User: A binder for the ParA family protein from Campylobacter faces a largely helical surface where nonpolar side chains lie among acidic and basic ones. How does it cover the greasy parts without stranding charges away from water?

The target sequence is: MVITVTTEKGGSGKSTIAINIAFALKEKQPKAKILLIDCDPQGSINTFDKIRKMDTNLPKIYDLVKDYKLYKENVSIEKAKEIYDYIIFDSGGRATNEMRDTILVSDLAVIPTCPKSELDFDAFGRMMVFFEVTKKLAETIQDMEGINLDKNGKLKTKALAVMSMATSNPLMVKTKTIPYRDNIRKIYTDNTNDIILANNIICERAAFANSISEGKSVVEYVNENHPAYKEIMELTKEILNYKE

The starting design, a 67-residue minibinder, is: HFHKRPSFYKLFFKFIKKINDGDPVDEEEVKERIDDLREYARDFNFDDDEKEIIEEILRFLQEFVDD

Computed backbone of the complex, before any changes:
Amino acid sequence: MVITVTTEKGGSGKSTIAINIAFALKEKQPKAKILLIDCDPQGSINTFDKIRKMDTNLPKIYDLVKDYKLYKENVSIEKAKEIYDYIIFDSGGRATNEMRDTILVSDLAVIPTCPKSELDFDAFGRMMVFFEVTKKLAETIQDMEGINLDKNGKLKTKALAVMSMATSNPLMVKTKTIPYRDNIRKIYTDNTNDIILANNIICERAAFANSISEGKSVVEYVNENHPAYKEIMELTKEILNYKE
Amino acid sequence: HFHKRPSFYKLFFKFIKKINDGDPVDEEEVKERIDDLREYARDFNFDDDEKEIIEEILRFLQEFVDD
């Protein structure tokens, strides 16, 4: 299964989600081979990996490609699919070519969105337009390996929008998060088969920041009763519904 | 209250989605969306990422109305 976690706007928890999905997949499927590919110019996955490797007692969970451009030029996505059960791209920021390219080769595009401001909602709208433009471009691209096309030459990639960095405060959930969700549904997801809003919300929690700073996932950092653990494991369960 | 920004992406999403789904659009509607995009692009100071996305959208729409 090929997944890209992608958005252009910072502060949505993109790399945190990509890391934690990989660890949740390994928790659910201990024998799975997982490849992480860092396509973000900021290199957040690469930074996480450096921190993790400082503790030689931690188990190996994933293999890492540090530079998407080098991977694309030197290692084929089709060969990687023969080795790995899951391939997860972390793409976004100012790397719009990498964002497009990873959507084209993925089964699922996970698109984090922070339910806090008009600027966040506007950035999500740009990502929805970008996804639809990418679907149209897929019909004309001839020189790219592994584009996820159906027999009619149409892109099969689905988009899964995930509300992330959300408040856990019940009053703020009612007054901010729910209206944001309802607007996403009304405008973007209710009338589509290929753009879905995840049922699970990833809240803004200290456990996510603290675990990452130690080179760990919340799956390793907290117990199974912790809300962060439950949110990631349930999101990963939703993601697995799109595995063919 | 920012009239153009939310309405702009909603309109373009719905329009491009119609094209991708094979739903009927007329040439006049396509021309209006092109003009709306050009006007929007002139009115806003876009960053480099926004400009790149908008240029891809504009190029796509121009090819749709060109024979």

Model: Every structure and outcome here is a computed prediction, and none comes from an experiment. In the starting model, binder helix 1 runs along the target from Asp122 to Lys136, while helix 3 reaches target Arg94, Thr96, Arg100 and Phe130. Each step makes one edit to the incumbent, the best binder so far, and is judged against it.

User: What does Ile16Lys do?

Model: It brings a large predicted loss. Binder Ile16, in helix 1, rests against target Glu132, and with lysine there the binder has no reliable placement. Burying a charge may be the cost, but there are no dependable new contacts to check that against.

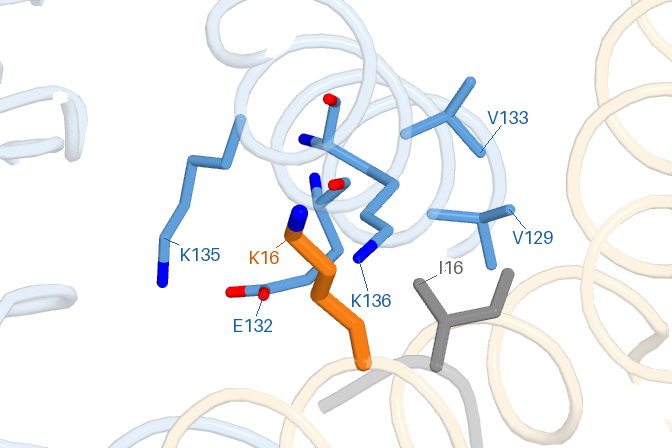
Ile16Lys, overlaid on the earlier pose, with the old side chain gray, the new one orange, and target residues including Glu132 and Val133 blue. These views use one predicted model apiece and draw its polar contacts as dashes; the discussion ignores those that don't recur across predictions.

User: And Glu56Asp, in helix 3?

Model: The prediction is essentially unchanged, so the starting design stays. Either acid forms a salt bridge with target Arg100, which suggests that this pairing tolerates a side chain one carbon shorter.

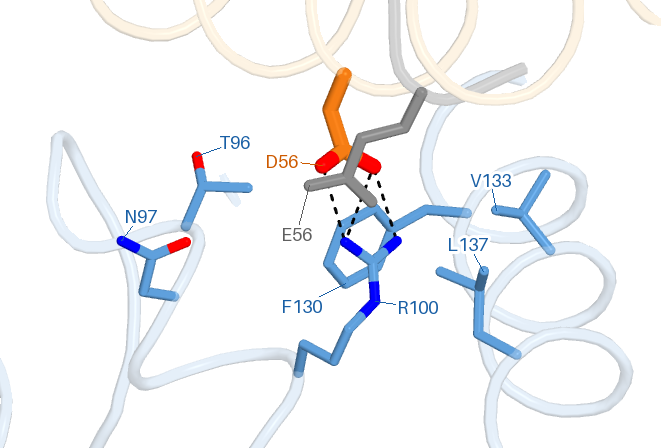
Glu56Asp beside target Thr96, Arg100 and Phe130.

User: What about Glu52Asp?

Model: This edit is computed to be favorable and enters the incumbent. Binder Glu52, in helix 3, hydrogen-bonds to target Thr96, whereas aspartate only grazes target Arg94 and Thr96. Elsewhere, binder Pro6 gains contact with target Phe121. The shorter side chain may let the binder settle differently, though the local contacts do not explain the gain.

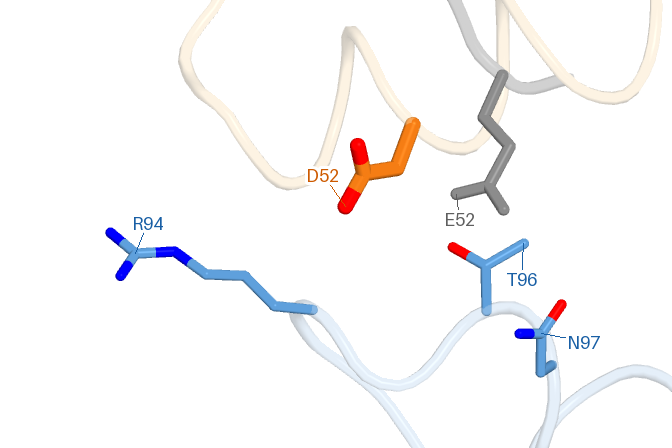
Glu52Asp with target Arg94, Thr96 and Asn97.

User: How does Phe13His fare?

Model: The predicted loss is large. From helix 1, binder Phe13 nestles among target Met128, Glu132, Tyr188 and Ile195. Histidine keeps the other partners but loses Ile195. A smaller, more polar ring probably suits this mostly nonpolar patch poorly.

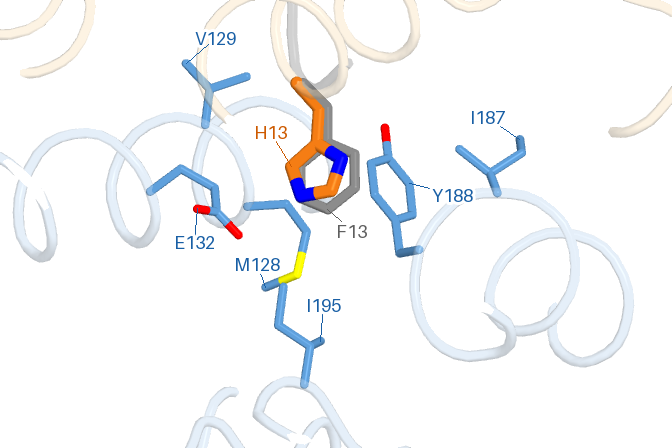
Phe13His among target Met128, Glu132, Tyr188 and Ile195.

User: What happens with Ile57Val?

Model: It is computed to be unfavorable. Both side chains reach target Val129 from helix 3, but binder Phe12 loses that same partner, and binder Ile53 loses target Met99. Removing one carbon may loosen the surrounding packing, outweighing any relief as binder Glu50 parts from the similarly charged target Glu8.

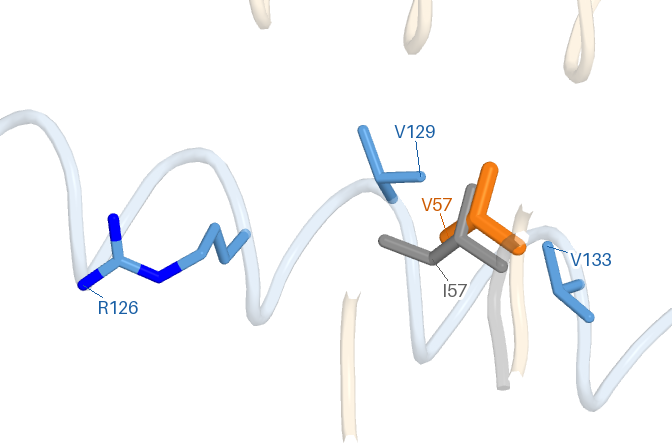
Ile57Val near target Arg126, Val129 and Val133.

User: And Ile16Asn?

Model: A large loss is predicted. In the incumbent, binder Ile16 lies against target Glu132 and Val133, while the asparagine variant finds no trustworthy pose. Since asparagine is neutral, charge alone cannot account for both losses here. Shielding a polar group from water may be the shared problem.

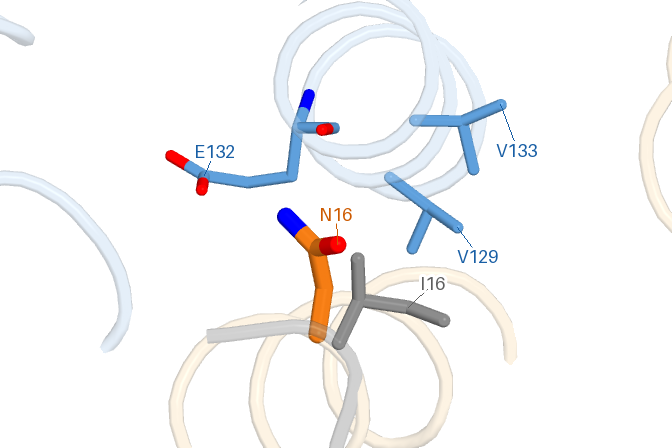
Ile16Asn, overlaid on the earlier pose, with target Val129, Glu132 and Val133.

User: What comes of Glu56Thr?

Model: It is computed to be about neutral, and glutamate stays. Threonine preserves the packing against target Thr96 and Phe130 but gives up the salt bridge to target Arg100, and binder Ile53 loses target Met99. That bridge seems dispensable, perhaps because water competes well for both charges.

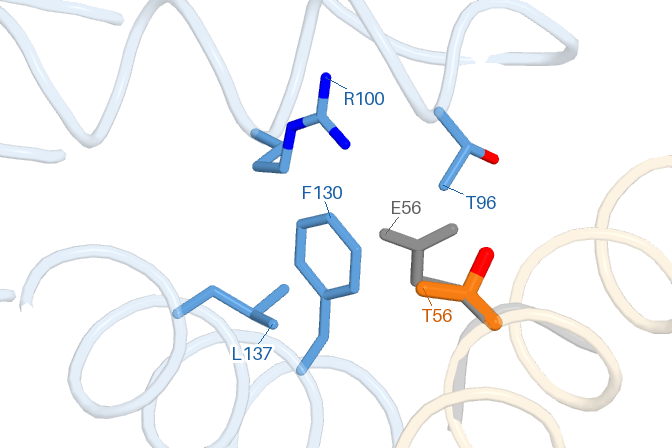
Glu56Thr facing target Thr96, Arg100 and Phe130.

User: How about Asp52Ser?

Model: Neither gain nor loss is predicted, so aspartate remains. Both residues merely brush target Arg94 and Thr96, although with serine, binder Pro6 loses target Phe121. The earlier gain here may therefore owe more to removing the longer glutamate than to aspartate's charge or the proline contact.

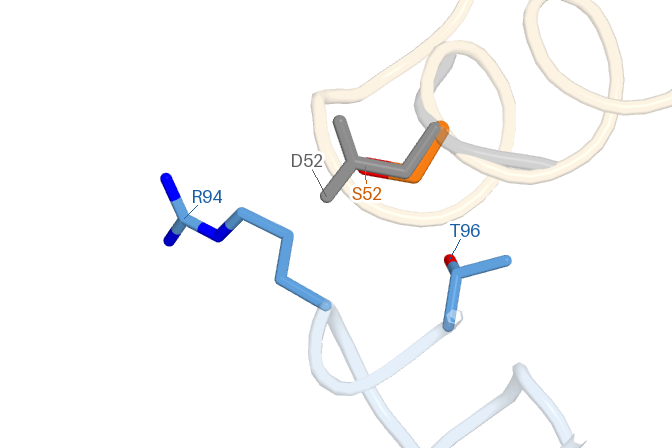
Asp52Ser next to target Arg94 and Thr96.

User: What does Tyr40Asp do in helix 2?

Model: This step gives a predicted loss. Tyrosine skims target Asp122 and Arg126, while aspartate has no consistent target partner. Binder Asp49 loses target Gly93 and Arg94, and binder Pro6 loses target Phe121. New contacts, including a salt bridge from binder Lys17 to target Asp194, apparently do not compensate, so the effect may come through a shifted fit.

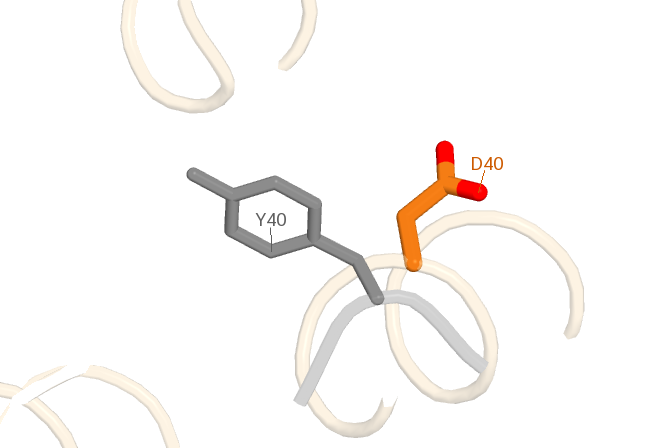
Tyr40Asp, with the old binder overlaid on the new pose and no target residue near enough to draw.

User: And Ile16Gly?

Model: The computed result is about level, and the incumbent keeps isoleucine. Glycine gives up target Val133 and hardly reaches target Glu132. Binder Lys17 gains a salt bridge to target Asp194, while binder Pro6 loses target Phe121. Since removing the side chain is tolerated, lysine and asparagine probably suffer from the polar groups they introduce more than from lost packing.

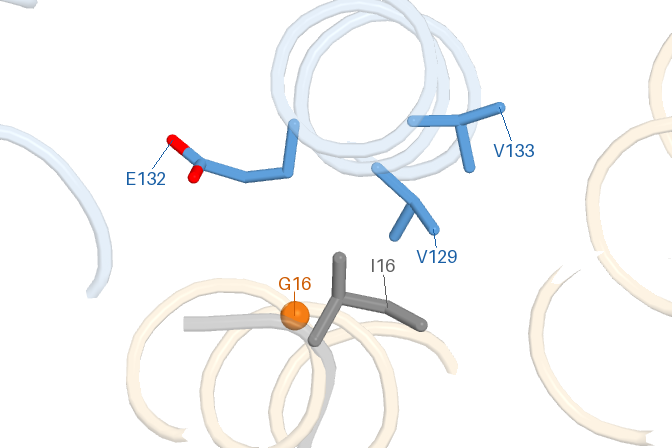
Ile16Gly opposite target Val129, Glu132 and Val133.

User: What is the outcome of Phe12Trp?

Model: It is computed to be unfavorable. Either ring meets target Val129 from helix 1, but with tryptophan, binder Pro6, Ile19 and Ile53 lose target Phe121, Lys136 and Met99, respectively. Binder Arg59 also approaches another positive charge, target Arg100. The bulkier ring plausibly nudges both contacting helices out of position.

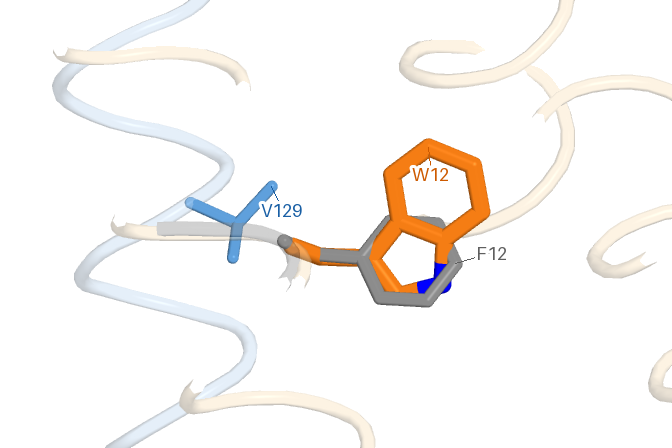
Phe12Trp alongside target Val129.

User: What about Ile19His, farther along helix 1?

Model: The prediction is a loss. Both side chains lean on target Lys136, so the contacts leave this unexplained. Isoleucine may simply be a better match for the hydrocarbon stretch of that lysine.

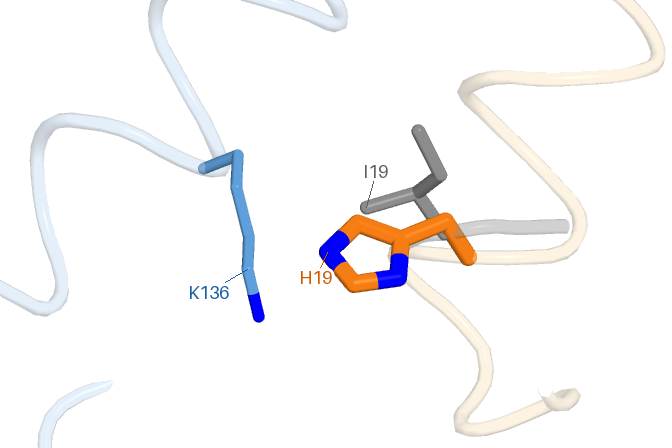
Ile19His with target Lys136.

User: How does Tyr40Phe compare?

Model: It too is computed to be unfavorable. The light contact with target Asp122 and Arg126 fades, and binder Pro6, Ile53 and Ile54 lose target Phe121, Met99 and Arg126, respectively. Only a hydroxyl is removed, so together with the aspartate result, this suggests a role for a polar group held at tyrosine's reach.

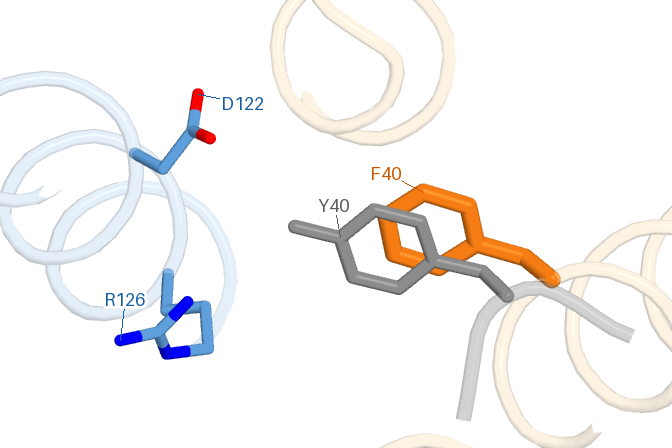
Tyr40Phe near target Asp122 and Arg126.

User: And Lys17Arg?

Model: This is a predicted gain, and it joins Glu52Asp in the incumbent. Binder Lys17, in helix 1, lies against target Glu132. Arginine keeps that contact, adds target Thr192, and forms salt bridges with target Glu132 and Asp194. Its broad guanidinium group likely spans the two acids more readily, even though the positive target Lys135 remains close.

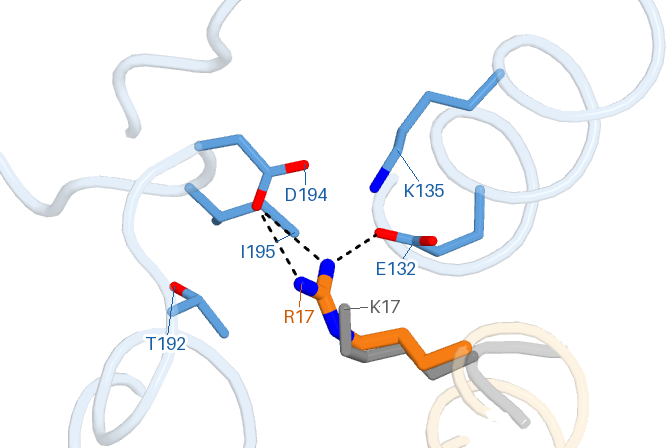
Lys17Arg amid target Glu132, Lys135, Thr192 and Asp194.

User: What does Phe13Ala do to this incumbent?

Model: It is computed to be strongly unfavorable. The ring's packing with target Met128, Glu132, Tyr188 and Ile195 gives way to faint contact with target Val129 and Tyr188. Contacts also shift along helix 1, where binder Tyr9 loses its hydrogen bond to target Arg126. A methyl group presumably leaves too much of the patch uncovered.

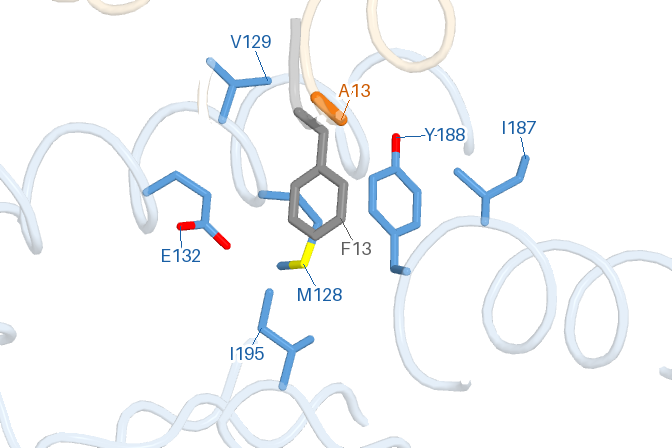
Phe13Ala with target Met128, Val129, Tyr188 and Ile195.

User: How about Tyr9Asn?

Model: A gain is predicted, and the edit is carried forward. In helix 1, tyrosine spreads over target Asp122, Gly125, Arg126 and Val129 and hydrogen-bonds to that arginine. Asparagine stays against target Gly125 and Arg126 but hydrogen-bonds to both the backbone and side chain of target Asp122. Binder Tyr40 now hydrogen-bonds to target Arg126, and binder Arg5 reaches target Leu119, while binder Phe2 and Ile53 lose target Glu118 and Arg126, respectively. The compact amide may anchor the helix while making room for its neighbors.

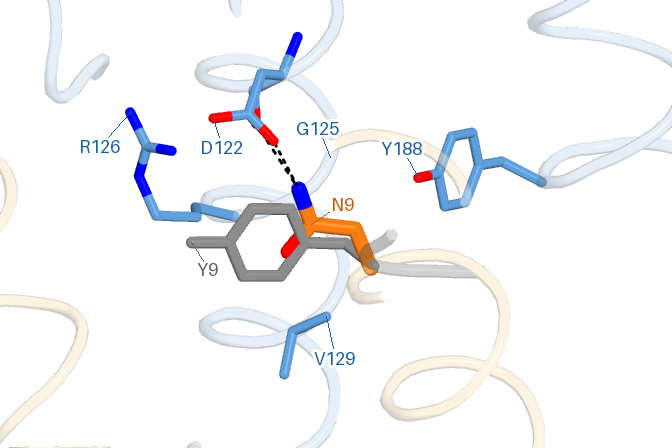
Tyr9Asn beside target Asp122, Gly125 and Arg126.

User: With asparagine in place, what does Phe13Ala do?

Model: Again the predicted loss is large. Of the ring's partners, alanine retains only target Tyr188. Binder Phe8 moves onto target Gly125, Arg126 and Val129, but target Asp122 loses its salt bridge with binder Arg5 and its backbone hydrogen bond with binder Asn9. The ring seems to help seat the whole helix.

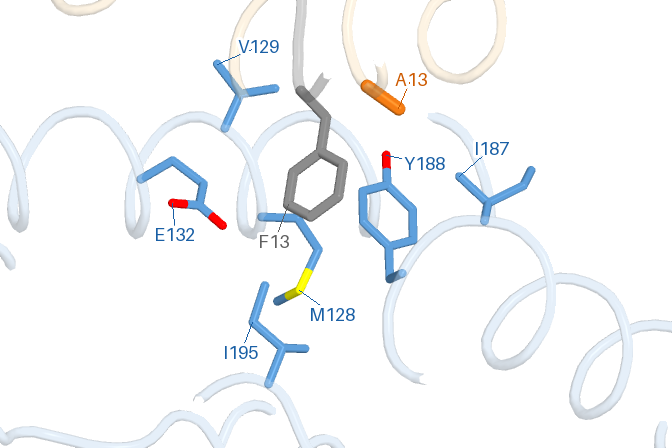
Phe13Ala surrounded by target Met128, Glu132, Tyr188 and Ile195.

User: And Arg5Glu?

Model: The edit is computed to be highly unfavorable. Binder Arg5, early in helix 1, touches target Leu119 and forms a salt bridge with target Asp122. Glutamate holds no lasting contact, and binder Tyr40 and Phe46 lose their packing against target Arg126. Replacing an attraction to the aspartate with repulsion is the likely cause.

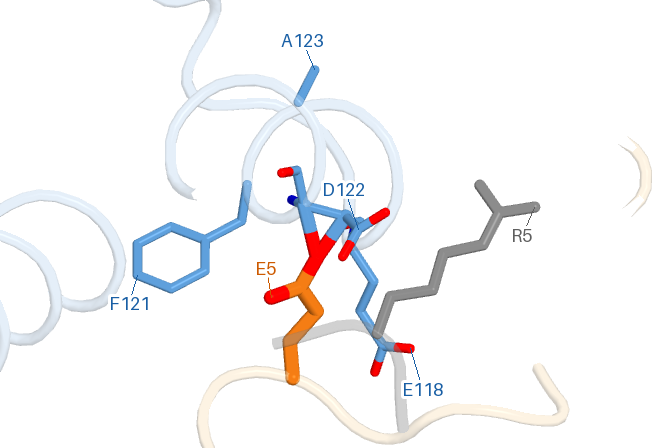
Arg5Glu, with the old binder overlaid on the new pose, near target Glu118, Phe121 and Asp122.

User: Which design comes out best overall?

Model: The one carrying Glu52Asp, Lys17Arg and Tyr9Asn. It shows a large predicted gain over the start, and its interface is modelled with confidence.

Its sequence is: HFHKRPSFNKLFFKFIRKINDGDPVDEEEVKERIDDLREYARDFNFDDDEKDIIEEILRFLQEFVDD

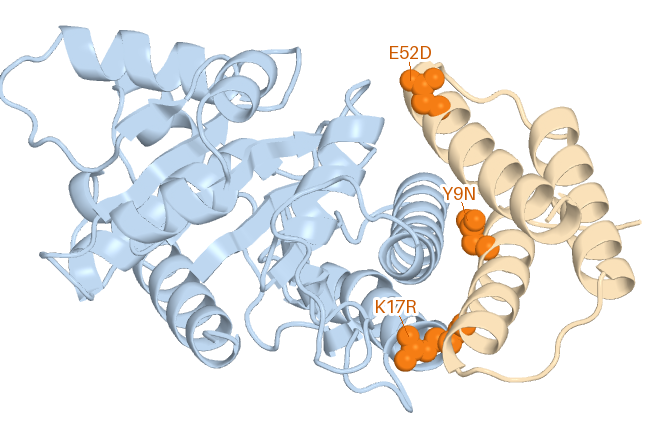
The whole final complex, with the target pale blue, the binder pale orange, and side chains that differ from the start as orange spheres.

User: So what does this target want from a binder?

Model: The predictions favor a nonpolar anchor flanked by well-matched polar groups on helix 1. Binder Phe13 covers target Met128, Tyr188 and Ile195. On one side, a positive charge at binder position 5 and a short amide at 9 engage target Asp122. On the other, arginine at 17 spans target Glu132 and Asp194.

Around that core, they favor keeping binder Phe12 and Ile57 against target Val129, binder Ile19 against target Lys136, and binder Tyr40 with its hydroxyl toward target Asp122 and Arg126. Binder position 52 prefers a short side chain. Its aspartate pairs with target Arg94 in the final model, though serine does about as well in an earlier incumbent. Binder position 56 accepts glutamate, aspartate or threonine, so not every modelled salt bridge carries weight.

In the binder, the predictions argue against histidine or alanine at 13, an acid at 5, and polar side chains such as lysine or asparagine at 16, where glycine is tolerated. They also disfavor extra bulk at 12, less bulk at 57, histidine at 19, and aspartate or phenylalanine at 40.